The binder covered a face of β-strands, and the loops at its edges, on a DUF3224 domain-containing protein from unclassified Flavobacteriaceae. All structures and effects on binding described here were computed predictions, not measurements.

Target sequence: MKRLLLVVALLGITFSTYAQKKEMAQAFDANFEITSAKTIEAGQYECTASGQAGPYGRVYVTFNFTNKLNNTKGLGEFTGFGWSQTPEGITEATLQGITRNEDGKLIGYSYDALTNGKVMQWRGEFDFVAGTIKLKVKEVQ

Starting minibinder, 67 residues: GITKEAFKLMVRLNLELKKEMLEEEYKDDPEKAKEVYNAFKENRREYLEKSGEEYADAALELIKEAQ

Computed backbone of the complex, before any changes:
């Protein structure tokens, strides 16, 4: 009885730890500094950034925003490209997303296709006053 | 490289998200929601045509089918 309960408890701890590791690998934060921002023309902007992105290490990303003047709700869209290097190699991404102005910040929602075959989704805050981009990222299942 | 399936999924999910956002934002003006959604689709079509993305043609078909 006592030894069987100990074995069951150890197996349960092991499964819980495995599940937590899997969940952490599927979701992460990314924190970028904005490195450039350019106006290409009215309603067309380019932004570059880099920073730590969980299991992907340091990511370098370019966003191309379109915010047409006729969009009275502060809604916009972007496309982009990013890459990162880790000890395992280089991962590249293409991004397509949309934006909304909220509380003086630009809020982005994106789906990214990666060279490892995964699709990521994220919600992010683009803060051009602080010069930061903060993402909450998870893998699309 | 990026797989065709991942690229198509990215494009489809982005179209669905934009439609849902516009339907909520323009809840009281569905004609405007449709107008803005069509403009979004046109911008994405233009991007894909110029982008050189490997699976752009498959993604353009998704845009044509999106309602």

The binder's first helix laid M10, L13, L17 and M21 across a patch including target T94, I98, Y109 and Y111, while its second helix met target E77, T79 and Q96. Each variant was made from, and compared with, the best design so far, called the incumbent.

M10→T + F40→N was predicted to bind worse than the starting design. In the first helix, threonine kept target Y111, D112 and A113 and added V119, but lost T94, L95 and Q96. In the second, asparagine hydrogen-bonded to target E77 and met L69 but gave up I98. Either loss of nonpolar bulk could have been responsible.

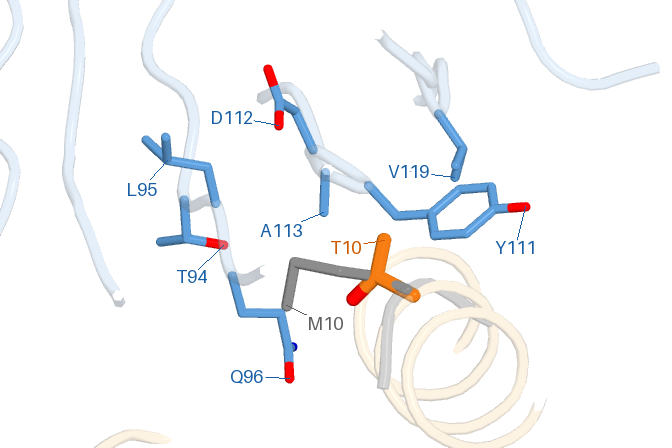
M10→T near target T94, Q96 and Y111, with the old side chain gray, the new one orange and target residues blue. Dashes in these pictures mark polar contacts in a single prediction; a bond that most other predictions lack is treated as absent in the text.

Taken on its own, M10→F appeared to disfavor modelled binding. Phenylalanine reached the same target residues as methionine, but binder N14 lost its hydrogen bond to the target Q96 backbone, and binder F7 left target T94. Although other contacts formed, the rigid ring may have unsettled its neighbors.

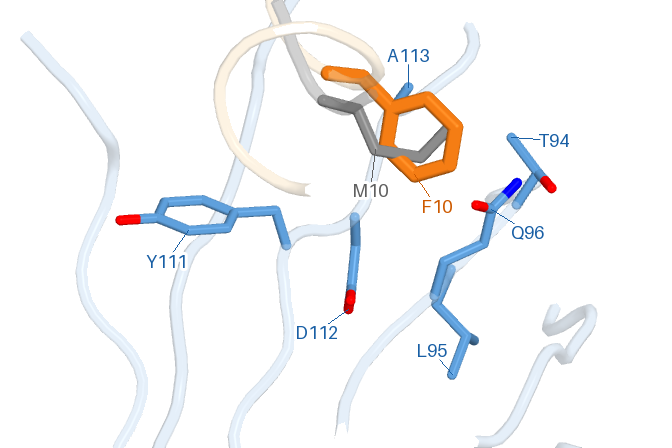
M10→F beside target T94, Q96 and Y111.

In the I2→M variant, predicted recognition of the target was about the same, and the incumbent stayed. This N-terminal loop residue still lay against target T94, A113, L114 and T115. New backbone hydrogen bonds to T115 brought no evident benefit.

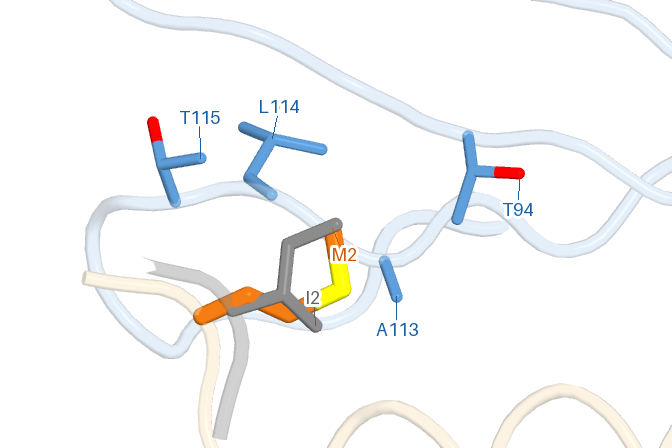
I2→M with target T94, A113, L114 and T115.

The modelled interface after L17→D + R44→M was far less stable. Binder L17 had rested against target I98, Y109 and Y111, while R44 in the second helix had hydrogen-bonded to target Q96 and G97. The variant could not be placed reliably. Burying a carboxylate in a nonpolar patch was a plausible cause, but so was losing arginine's bonds.

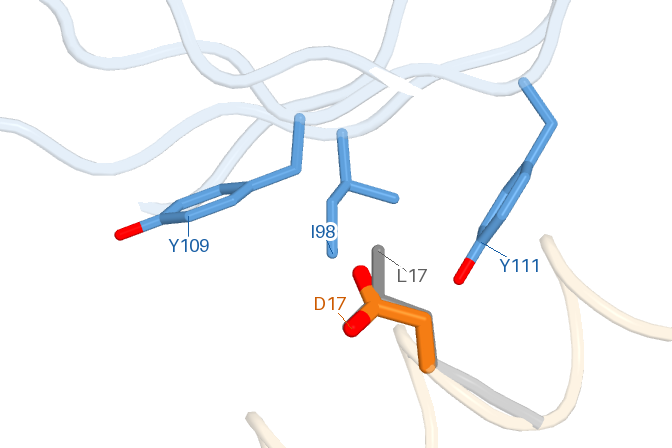
L17→D laid onto the earlier design's pose, near target I98, Y109 and Y111.

As a result of I2→L + L13→V, much predicted affinity was lost. Binder I2 had contacted target T94 and A113 through T115, and L13 had met target Y111 and V140. No dependable arrangement emerged to explain the drop, though valine's shorter reach and weaker preference for helices may have contributed.

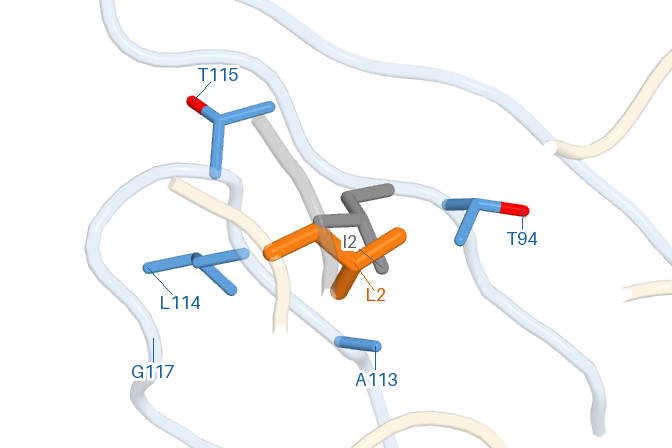
I2→L near target T94, A113 and T115.

Against the incumbent, M10→S was computed to be worse. Of methionine's target contacts, serine retained only Y111, suggesting that a small polar side chain could not span these strands.

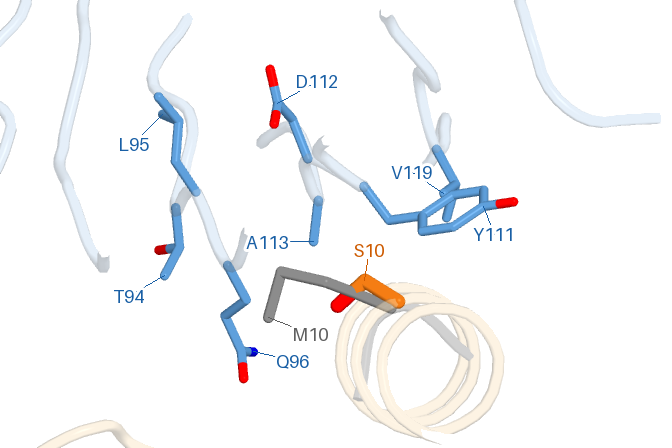
M10→S with target T94, Q96, Y111 and A113.

Taken together, M10→N + V11→Q + N14→L + E25→Q appeared to disfavor predicted binding strongly. Along the first helix, N10 held only target Y111, Q11 remained marginal, and L14 exchanged a hydrogen bond to target Q96 for broader packing. Q25 lost the salt bridge to target R100. Position 10 was a likely contributor, but the effects could not be separated.

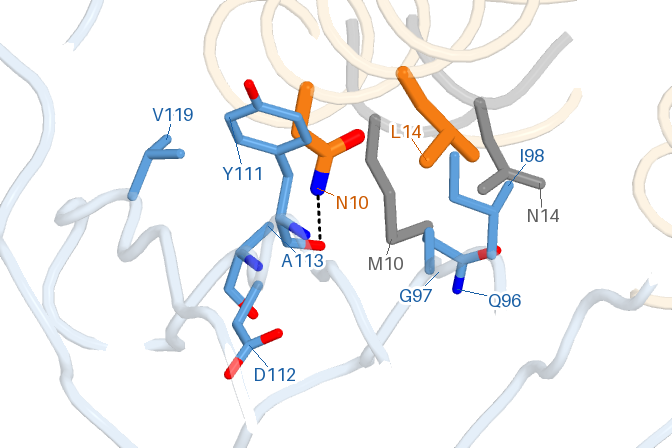
M10→N + N14→L among target Q96, G97, I98 and Y111.

In the I2→Y + M21→F + K32→R + Y47→R variant, modelled recognition was essentially unchanged, so none of the changes was kept. Y2 added target A93, and F21 added target L75. In the second helix, R32 hydrogen-bonded to the target N70 backbone, while R47 largely withdrew from target T79. Gains and losses may have cancelled.

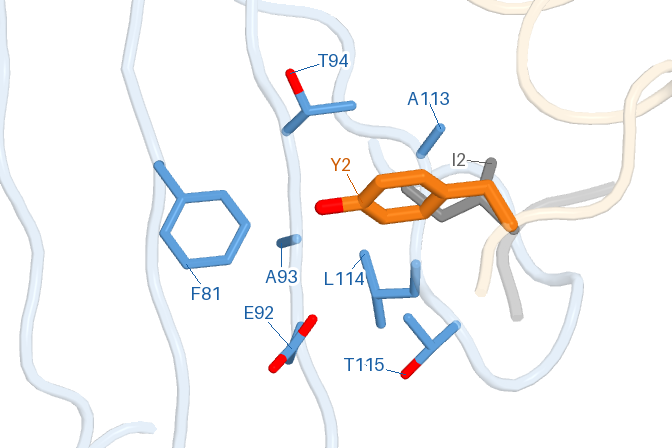
I2→Y beside target A93, T94, A113 and T115.

After A6→F + L17→R, the interface was predicted to be far less stable, and the binder's placement was uncertain. Binder A6 had only grazed the target around G117, perhaps leaving no room for a ring. Arginine, like aspartate earlier, would have brought a charge to the target's I98, Y109 and Y111 patch. Neither change was tested alone.

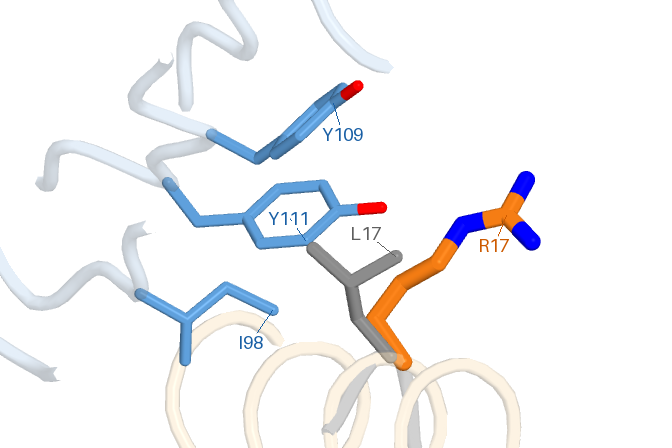
L17→R laid onto the earlier design's pose, beside target I98, Y109 and Y111.

M10→L + Y47→N cost a great deal of computed affinity. It replaced both the methionine spanning target T94 and Y111 and the ring lying on target T79. Branched leucine may have fitted less well than flexible methionine, but without a trustworthy structure the cause remained open.

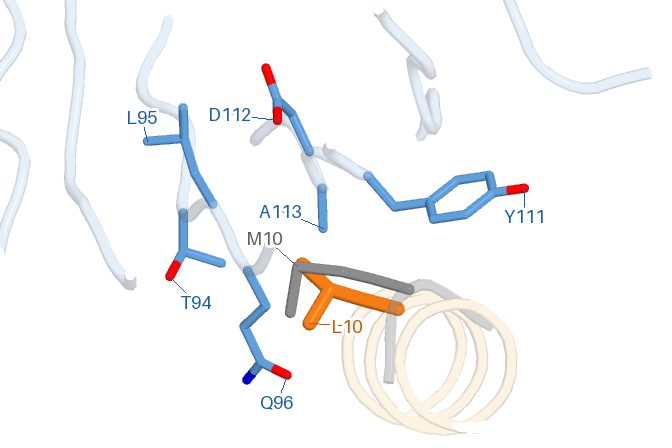
M10→L near target T94, Q96 and Y111.

A39→K was predicted to bind better and became the incumbent. Neither side chain at this second-helix position made steady contact with the target. Elsewhere, binder K18 bonded to the target G74 backbone, and binder V36 and N43 settled against target L75 and E77, respectively. The benefit seemed indirect, with no clear mechanism.

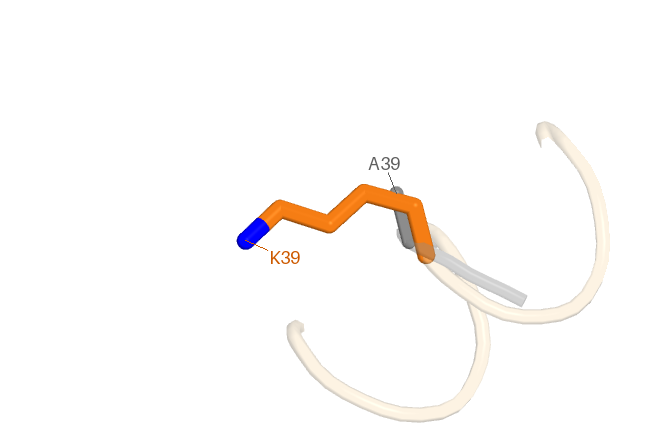
A39→K, with no target residue close enough to be drawn.

As a pair, M21→F + F40→I appeared to favor modelled binding, and both were carried forward. F21 kept target I98, R100 and Y109 and added L75, while I40 kept target E77 and traded I98 for L69. Binder K18 gained a salt bridge to target E77. Moving aromatic bulk between the helices may have improved the fit, though F21 had brought no net gain alongside other changes earlier.

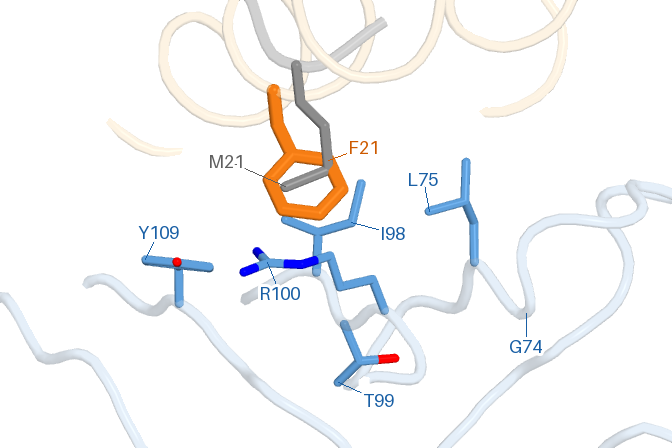
M21→F among target L75, I98, R100 and Y109.

In the K18→A variant, predicted recognition was intact but no better, so K18 stayed. Alanine gave up the salt bridge to target E77 and most contact with G97 and I98. New hydrogen bonds from binder N14 and N43 may have compensated, or the bridge may have been worth little.

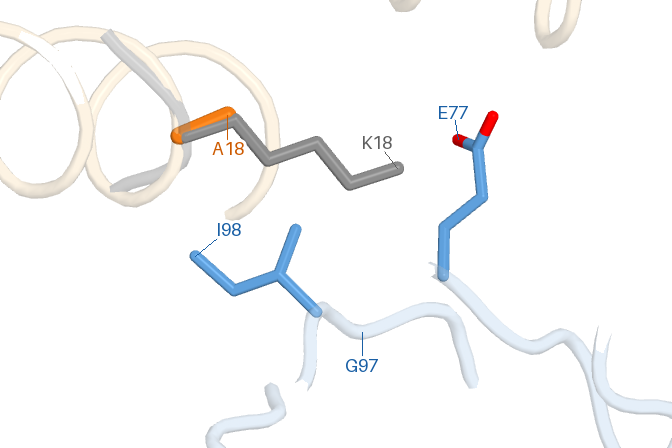
K18→A with target E77, G97 and I98.

The computed interface after N14→S + E25→D + L48→Y + E53→M was plausibly more stable, and this variant became the incumbent. S14 still touched target Q96 but lost the bond to its backbone, and D25 preserved the salt bridge to target R100. Positions without steady contacts in the previous incumbent also joined in: Y48 in the second helix hydrogen-bonded to target Q96, and M53 in the following loop met target F81. This wider coverage may have helped, although no change was isolated.

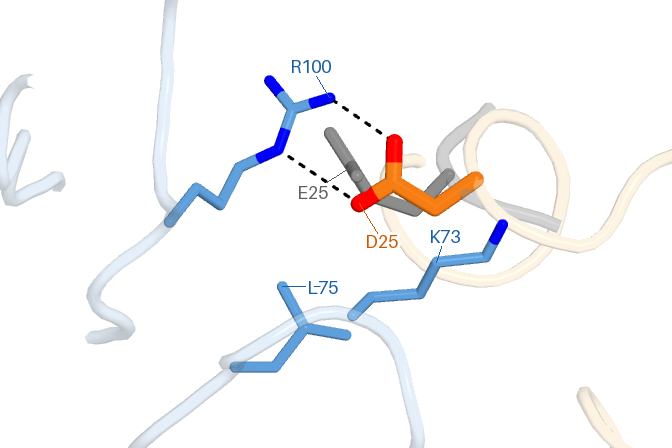
E25→D beside target K73, L75 and R100.

With L9→K + R44→H, expected affinity was neither gained nor lost, and the incumbent stood. K9 in the first helix kept target V119 and reached V140 and the Q141 backbone, whereas H44 lost arginine's salt bridge to target E77. One effect may have offset the other.

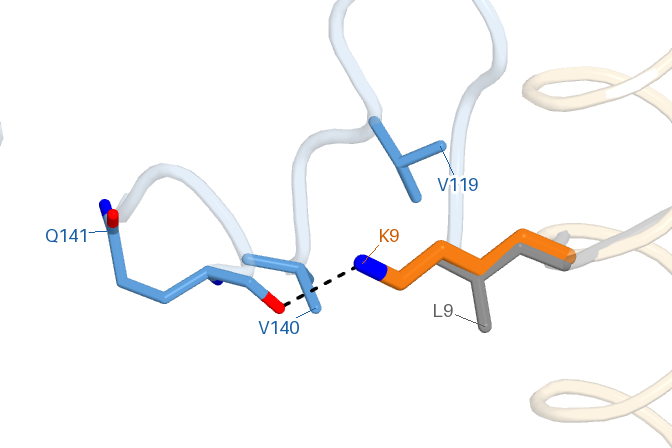
L9→K near target V119, V140 and Q141.

E35→K was computed to be about equivalent to the incumbent and was not kept. This second-helix glutamate had only brushed target N70, and lysine made no steady contact, which probably explained why reversing the charge mattered so little.

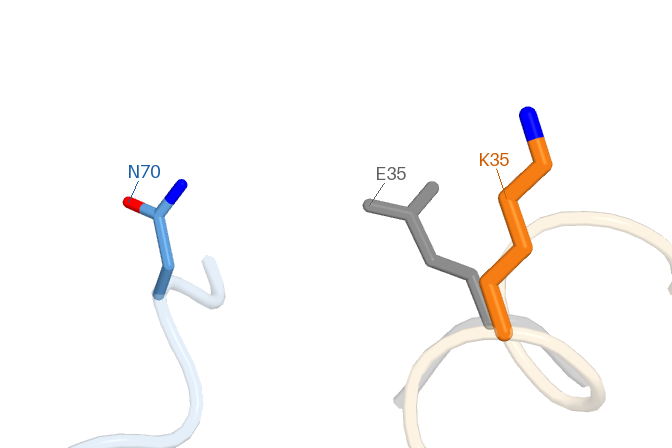
E35→K with target N70.

The best design combined N14→S + M21→F + E25→D + A39→K + F40→I + L48→Y + E53→M and was predicted to bind far better than the start, with a confidently modelled interface.

Final sequence: GITKEAFKLMVRLSLELKKEFLEEDYKDDPEKAKEVYNKIKENRREYYEKSGMEYADAALELIKEAQ

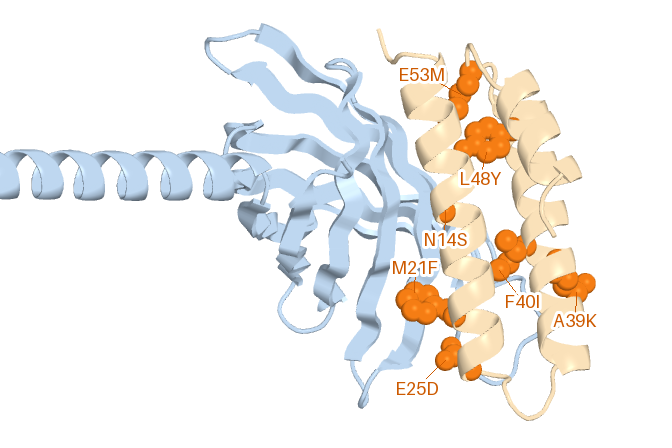
The whole final complex, with the target pale blue, the binder pale orange and side chains that differ from the start as orange spheres.

Overall, the predictions favored a nonpolar stripe along the binder's first helix: M10 spanning target T94 and Y111, L13 and L17 against target Y111, and F21 over target I98 and Y109. The case for long, flexible methionine at position 10 was clearest, since both serine and phenylalanine fared worse as single changes. Support for the others came from combinations.

Around that stripe, the favored design placed an acid at 25 by target R100, a nonpolar residue at 40 by target L69, a hydrogen-bonding aromatic at 48 by target Q96, and methionine at 53 by target F81. Lysine at 39 helped on its own and touched target L69 in the final model. Binder positions 2, 18 and 35 tolerated the single changes tried, and extra contacts alone did not ensure improvement. The predictions argued against replacing M10 and, less directly, against shortening L13 or putting a charge at position 17.